# Edits to a helical minibinder against a DUF309 domain-containing protein

Target: DUF309 domain-containing protein from *Allobacillus*, a chain that may be one domain of the full protein: MYPKQFLEYLYEFHYTRDYFECHEVLEDFWKNKTEMKRDSVWTGLIQLAVSLYHYRRGNMVGAKKLIDRCNEKLMEHPDELDCLGLSNRELLTLVSDLQYNIDANVPYKSVDLPIASEKLKEKLQHFAIQKNEHTEYAYQVTDERVIHRHLKEFRNDH

Starting binder, a 91-residue minibinder: GYSLKEQIEIMQILLALISIRAAGLGLEKAEKNFDMLKKVMKQFEKDDKNGEYEEEYKEVKEEFEEVKKKIKEVKPKVKELKKKEKKEKNQ

Backbone model:
Amino acid sequence: MYPKQFLEYLYEFHYTRDYFECHEVLEDFWKNKTEMKRDSVWTGLIQLAVSLYHYRRGNMVGAKKLIDRCNEKLMEHPDELDCLGLSNRELLTLVSDLQYNIDANVPYKSVDLPIASEKLKEKLQHFAIQKNEHTEYAYQVTDERVIHRHLKEFRNDH
Amino acid sequence: GYSLKEQIEIMQILLALISIRAAGLGLEKAEKNFDMLKKVMKQFEKDDKNGEYEEEYKEVKEEFEEVKKKIKEVKPKVKELKKKEKKEKNQ
Repeated sequence: MYPKQFLEYLYEFHYTRDYFECHEVLEDFWKNKTEMKRDSVWTGLIQLAVSLYHYRRGNMVGAKKLIDRCNEKLMEHPDELDCLGLSNRELLTLVSDLQYNIDANVPYKSVDLPIASEKLKEKLQHFAIQKNEHTEYAYQVTDERVIHRHLKEFRNDH
Repeated sequence: GYSLKEQIEIMQILLALISIRAAGLGLEKAEKNFDMLKKVMKQFEKDDKNGEYEEEYKEVKEEFEEVKKKIKEVKPKVKELKKKEKKEKNQ
């Protein structure tokens, strides 16, 4: 059974590309449900989301530090990645590609996490249908409200 | 307690959590994480006798100073925006 927070992370990562929300969901899970487990795949997935957030915003130095730390953490937990329903081999290849592209100043482009478990794919699709906001993976997001989510635009839309 | 490696990893994740919240509406949570980061840094300096993670910790200290500056820069802007919100609600 997959934690709801992992499904929420996957949804935001793929359907909205809202990496700020990705980190929010897993930060709360990591702090409250795992009691800040030190040696865990969760911190690597948080670092991945935060790296992509900075990458899309053009902070290449911050993005590189985080993707390098993500790589180190995920390499330590290949079995945990597989247990979550991700392909550890394909994910580590994806992270290595991100490391190279960030170093080479390649412009940001969205990436998809390699979901190997058909059960996880089905649960993610069902989760997205229940949300009833997005029905397919987002290819690219240029919405300033999502890209700069940390500002929240101060919620003056009442 | 936590090993030196675990302490480094916690400082790194806290820096990531602070870095994404460099602005207004996330300031309280960023300050909480910043206070926790300071505590872990103090403990690490007590525990690290041999400099085993000297390079990693040097990078942590550099990032710490960067996020400290950003929090100081953003804090007055958040206060001004919260004052505007209160005025608009009271009208």

The structures and outcomes below were all computed: each effect reflects how a structure prediction model scored the interface, and none has been confirmed by experiment.

## 1. Q12D

The first variant changed Q12, on the binder's helix 1, to aspartate. In the starting design, which served as the current lead, Q12 lay against target R69. Mutant: Q12D; predicted classification: affinity-reducing, by a large margin. The starting design stayed in place. D12 kept its contact with R69 and formed salt bridges with R69 and K73 of the target. Elsewhere, however, binder Y2 lost its contacts with target R38, including a hydrogen bond, and binder I10 came away from target W30. The new charge pairs probably did not make up for those losses.

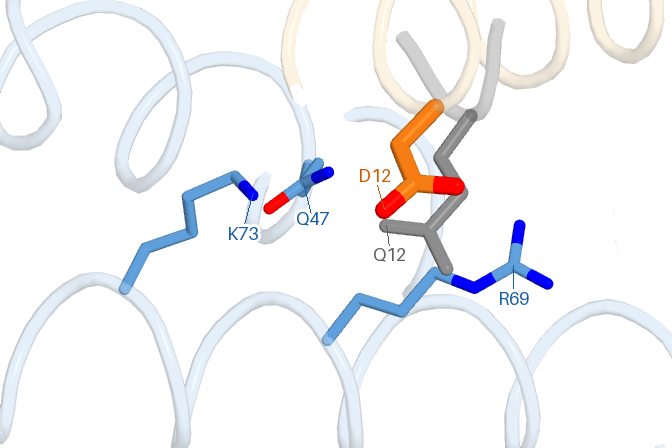
Close-up of Q12D with target residues Q47, R69 and K73; the old side chain is gray, the new one orange and the target's residues blue. The close-ups each come from a single predicted structure, whose polar contacts are dashed; the text follows the consensus of the predictions, so the two can differ.

## 2. K69E

This edit replaced K69, on helix 3 of the binder, with glutamate, reversing its charge. K69 had no steady contact with the target. The predicted outcome of K69E was a gain in binding to the target, a plain one, and the edit was carried forward into the current lead. E69 made no steady target contact either, so the contacts do not explain the gain. A long-range charge effect is possible, but nothing in the model demonstrates it.

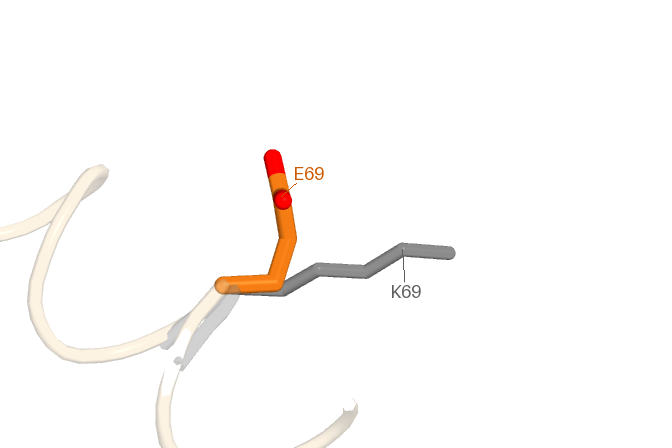
Close-up of K69E, where no target residue is close enough to be drawn.

## 3. N33R

N33, on helix 2 of the binder, was changed to arginine. In the current lead its side chain hydrogen-bonded with E27 and K31 of the target. The N33R variant, modelled in complex with the target, was seemingly a much weaker binder, and the edit was dropped. R33 formed a salt bridge with E27 but also brought its positive charge close to K31. Binder Y2 lost its contact with target R38 as well. A likely reason is that arginine suits only one of these two oppositely charged neighbors, whereas neutral, polar asparagine can accommodate both.

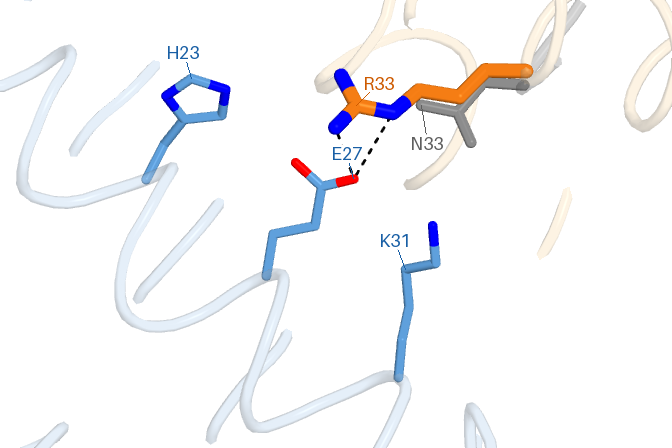
Close-up of N33R with target residues H23, E27 and K31.

## 4. E63Y

E63, on helix 3 of the binder, was changed to tyrosine. The glutamate rested against target K65 and formed a salt bridge with target R69. The way the model sees it, E63Y was a loss for binding, and a large one, so the current lead was unchanged. Y63 lay against K65 and L66 but had no charge to offer R69. Binder A16 gained contact with L66, and binder E66 gained a salt bridge with K65. Those additions apparently did not replace the lost negative charge at position 63.

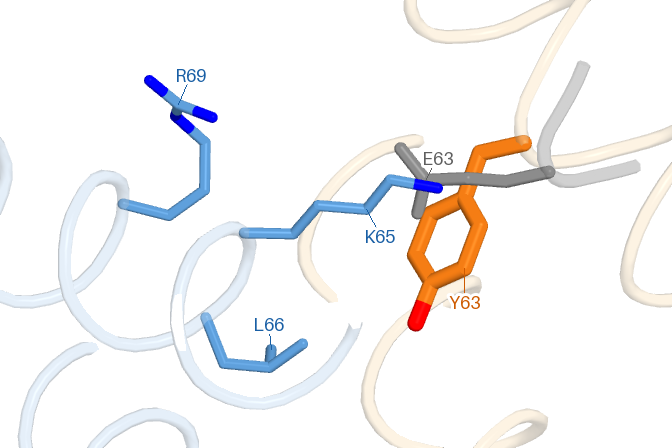
Close-up of E63Y with target residues K65, L66 and R69.

## 5. K29M

Here K29, on helix 2 of the binder, became methionine. The lysine formed salt bridges with E24 and D28 of the target and also lay against E27. The predicted outcome of K29M for engagement of the target was a loss, and a large one; the edit was not kept. M29 made only glancing contact with E27 and K31. Methionine is similar in length to lysine but uncharged, so the missing positive charge beside an acidic patch is the likely cause.

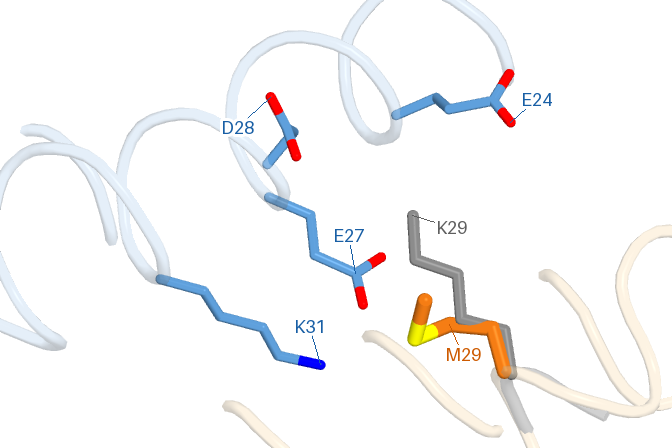
Close-up of K29M with target residues E24, E27, D28 and K31.

## 6. E59W

E59, on helix 3 of the binder, was changed to tryptophan. Like E63, it touched target K65 and formed a salt bridge with target R69. In the E59W variant, recognition of the target was predicted to be far poorer than in the current lead, which stayed as it was. W59 still lay against K65 but could not pair with R69. The change also spread: binder E63 switched its salt bridge from R69 to K65, binder K29 gained one with E27, and binder Y2 moved from R38 to K37. With both acids gone from R69, that arginine probably lost its charge partners on helix 3.

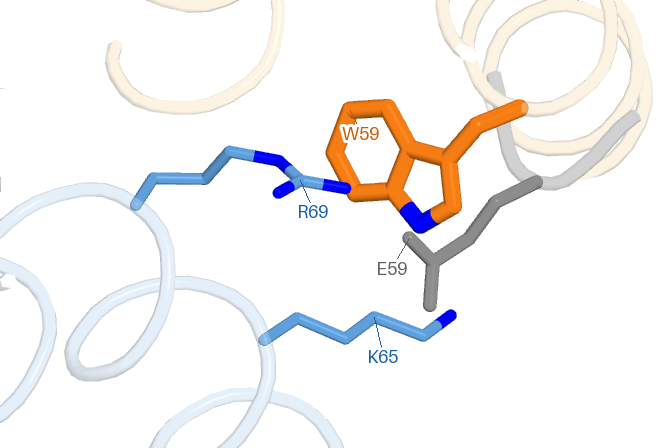
Close-up of E59W with target residues K65 and R69.

## 7. G24L

G24, near the end of the binder's helix 1, was changed to leucine. The glycine, which has no side chain, only grazed target F154. Mutant: G24L; predicted classification: affinity-reducing, again by a large margin, and the edit was set aside. L24 made fuller contact with F154, so the local contact improved while the overall prediction fell. The side chain may simply be too large for this spot, though the contacts alone do not prove it.

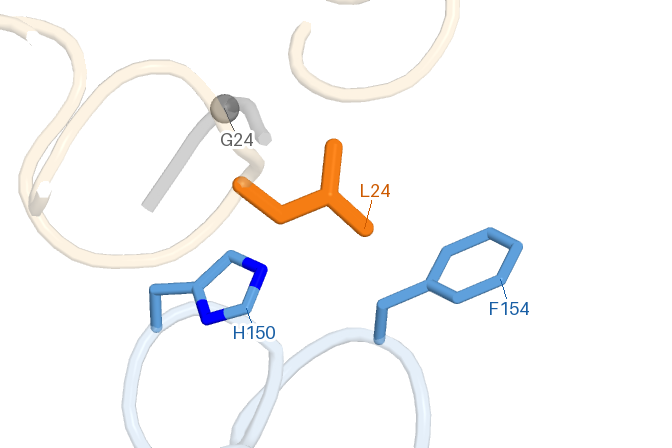
Close-up of G24L with target residues H150 and F154.

## 8. K29N

This variant returned to K29, this time with asparagine. In the current lead the lysine still held its salt bridges with target E24 and D28 and its contact with E27. The predicted outcome of K29N was a loss of binding to the target, and a large one; lysine was retained. N29 hydrogen-bonded with E27 but formed no salt bridge. Asparagine is polar but shorter and uncharged, which suggests that polarity alone cannot stand in for the positive charge here.

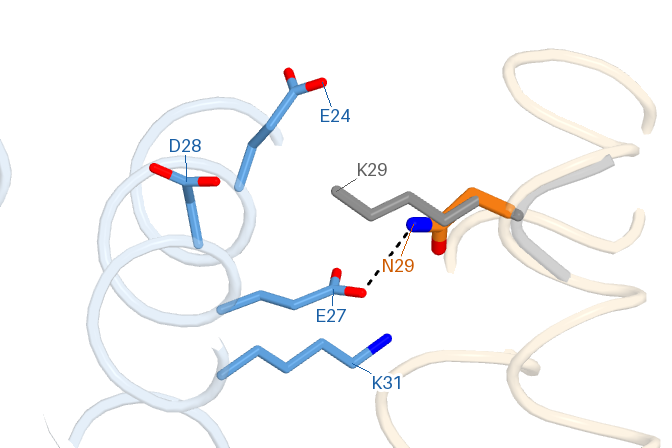
Close-up of K29N with target residues E24, E27, D28 and K31.

## 9. E85M

E85, towards the end of the binder's helix 3, was changed to methionine. The glutamate had no steady contact with the target. The E85M variant, modelled in complex with the target, was seemingly a weaker binder, by a plain margin, and was not adopted. M85 made no steady contact either, and no other contact changed. The contacts therefore leave this result unexplained.

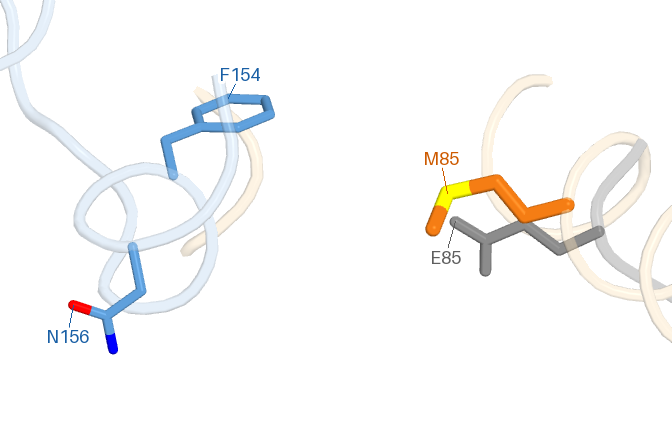
Close-up of E85M with target residues F154 and N156.

## 10. K5I

K5, near the start of the binder's helix 1, was changed to isoleucine. Its one contact was a salt bridge with target E76. The way the model sees it, K5I was a plain loss for binding, and K5 remained in the lead. I5 had no steady contact with the target. Isoleucine cannot pair with an acid, so the lost salt bridge is the likely reason.

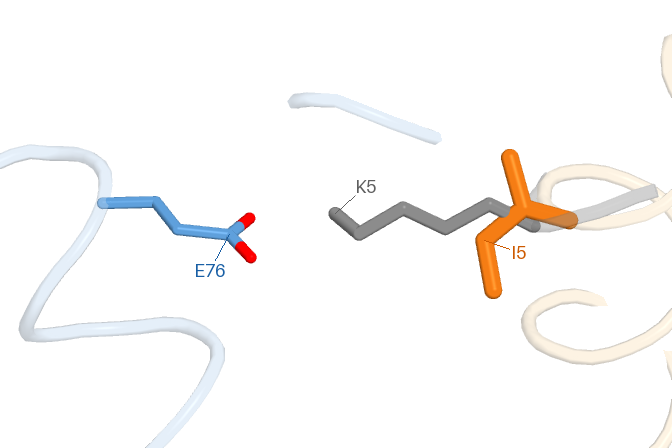
Close-up of K5I with target residue E76.

## 11. E63R

Position 63 was edited again, now from glutamate to arginine, which reversed the charge. E63 was still in contact with target K65 and paired with target R69. The predicted outcome of E63R for engagement of the target was a loss, and a large one, so the glutamate stayed. The model did not settle on a reliable placement for this complex, so no new contacts can be read from it. Repulsion between R63 and the basic K65 and R69 is a reasonable suspicion.

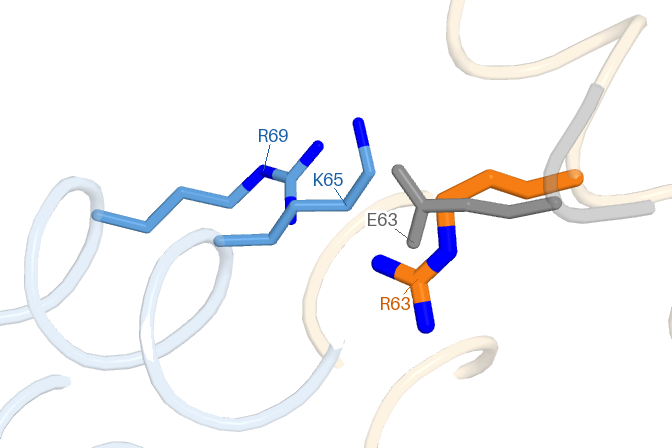
Close-up of E63R with target residues K65 and R69.

## 12. G24F

Phenylalanine was placed at position 24, where the current lead still had glycine grazing target F154. In the G24F variant, recognition of the target was predicted to be plainly poorer than in the current lead, and the edit was rejected. F24 lay against target L151. As with leucine, a new hydrophobic contact came with a worse prediction, which again fits a site with little room for a large side chain.

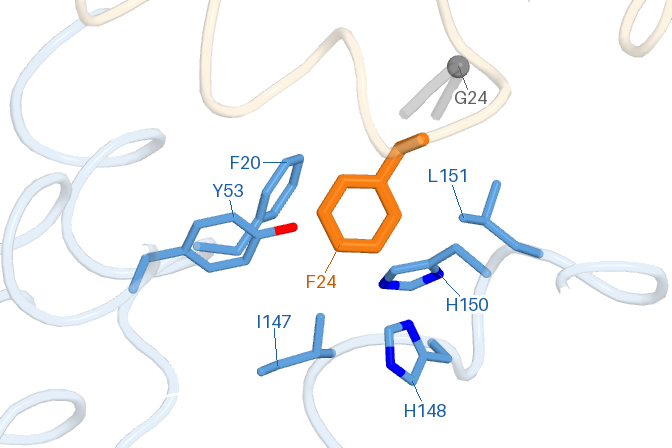
Close-up of G24F, with the old binder laid onto the new pose and target residues F20, Y53, I147, H148, H150 and L151.

## 13. S19Q

S19, in the middle of the binder's helix 1, was changed to glutamine. The serine hydrogen-bonded with target H54. Mutant: S19Q; predicted classification: affinity-reducing, by a plain margin, so serine was kept. Q19 only brushed H54, without the hydrogen bond, and binder E63 lost its contact with target K65. Glutamine is also polar but longer, so size is the likelier problem.

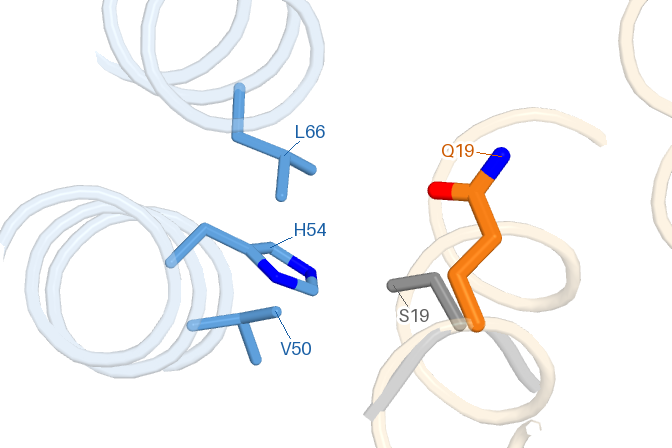
Close-up of S19Q with target residues V50, H54 and L66.

## 14. E63A

Alanine was tried at position 63, removing most of the side chain that touched target K65 and paired with target R69. The predicted outcome of E63A was a loss of binding to the target, and a large one; the current lead kept E63. A63 had no steady target contact. Binder Y2 gained a hydrogen bond to the backbone of target M36, which evidently did not compensate. The loss of the acidic group is the likely cause.

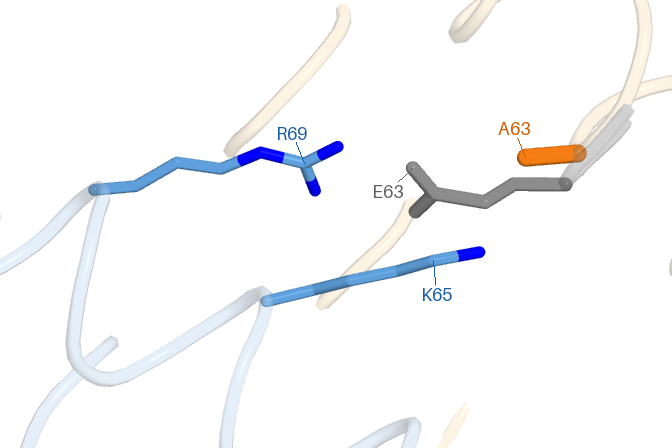
Close-up of E63A with target residues K65 and R69.

## 15. L25K

L25, in the loop after the binder's helix 1, was changed to lysine. The leucine lay against R149 and H150 of the target. The L25K variant, modelled in complex with the target, was seemingly a weaker binder, by a plain margin, and was not carried forward. K25 sat near target R155, which has the same charge. Binder A23 lost its contact with H150, while binder R21 gained a hydrogen bond with H23. Placing a positive charge near basic residues probably worked against the edit.

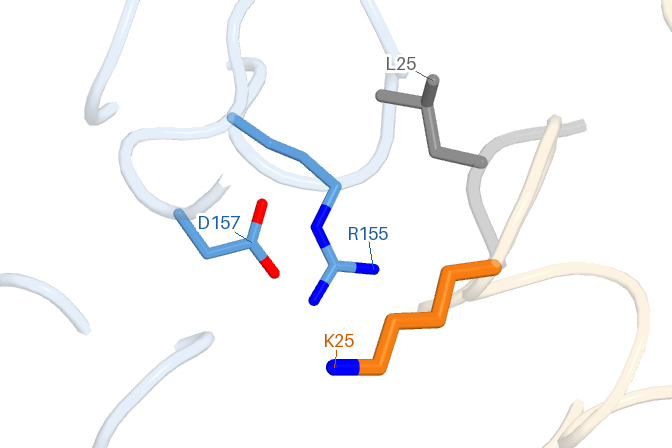
Close-up of L25K, with the old binder laid onto the new pose and target residues R155 and D157.

## 16. G24A

Position 24 was edited once more, from glycine to alanine, which adds a single methyl group. The glycine had only grazed target F154. The way the model sees it, G24A was a gain for binding, a plain one, and the edit joined K69E in the current lead. A24 touched F20 and R149 of the target, and its backbone hydrogen-bonded with the backbone of L151. Binder A23 moved from H150 to Y53, E66 formed a salt bridge with K65, and E85 reached F154. In exchange, K29 lost its salt bridge with D28, and N33 its hydrogen bond with E27. Alanine's small size probably let it add contact where larger residues had fared worse.

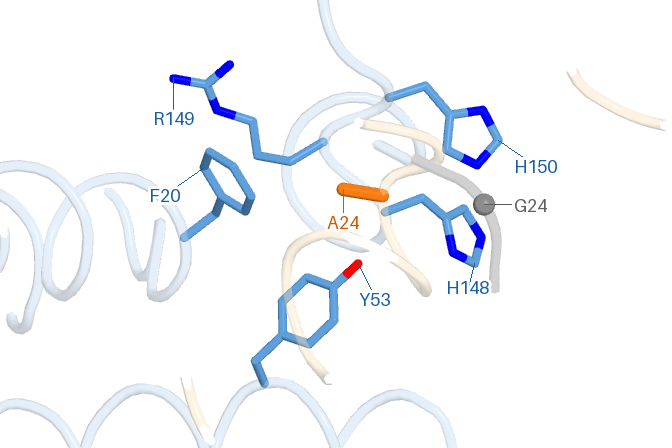
Close-up of G24A, with the old binder laid onto the new pose and target residues F20, Y53, H148, R149 and H150.

## 17. E6Q

E6, on the binder's helix 1, was changed to glutamine, which is similar in size but uncharged. The glutamate lay against target R38. The predicted outcome of E6Q for engagement of the target was no real change, and the current lead kept E6. Q6 had no steady contact with the target. The contact with R38 seems to have contributed little.

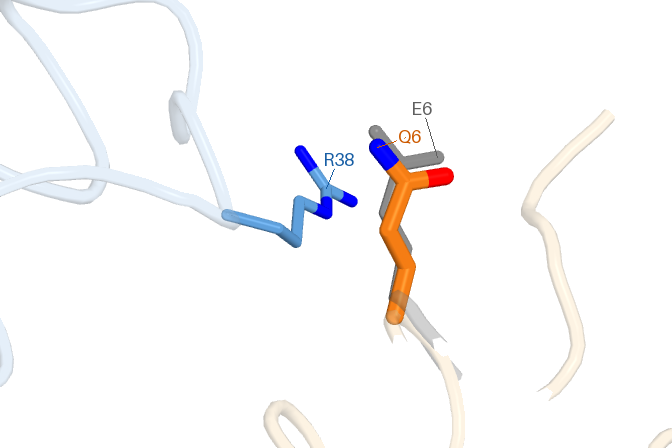
Close-up of E6Q with target residue R38.

## Final design

The best design carried two edits, K69E and G24A, and was predicted to bind better than the starting design: GYSLKEQIEIMQILLALISIRAAALGLEKAEKNFDMLKKVMKQFEKDDKNGEYEEEYKEVKEEFEEVKEKIKEVKPKVKELKKKEKKEKNQ

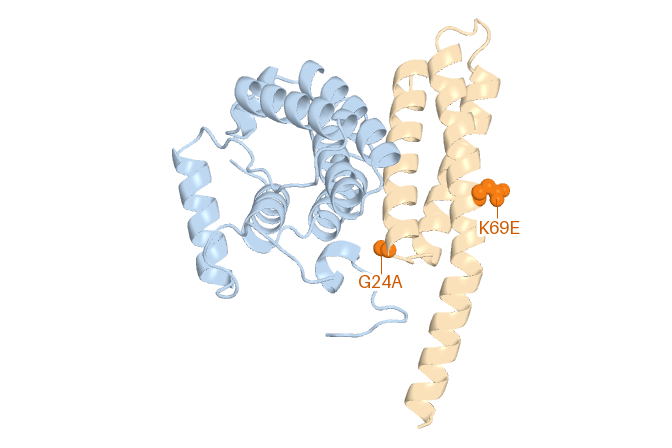
The whole final complex, with the target pale blue, the binder pale orange, and the side chains that differ from the start shown as orange spheres.

## What this target wants from a binder

The predictions favor matching charge to each part of the target. On helix 3, acids facing the target's K65 and R69 mattered most: tyrosine, arginine and alanine all failed badly at position 63, as did tryptophan at 59. On helix 2, position 29 favors a lysine facing the target's acidic E24 and its neighbors; neither methionine nor asparagine could replace it. Lysine at position 5, opposite E76, also appears worth keeping, on the evidence of one edit.

Size matters on helix 1. Position 24 favors alanine over glycine, and both over leucine or phenylalanine. Position 19 favors serine over the longer glutamine. In the loop, position 25 favors leucine over lysine, near the target's basic residues.

An added salt bridge is no guarantee: Q12D and N33R each gained at least one and were still predicted to be much weaker. Position 6 tolerated the loss of its charge. Positions 69 and 85 affected the prediction without a contact to explain it, so those two results are weaker guides. I13 and I20, which sit against hydrophobic and aromatic target residues such as W30 and F20, were never edited; they look important in the model, but that remains untested.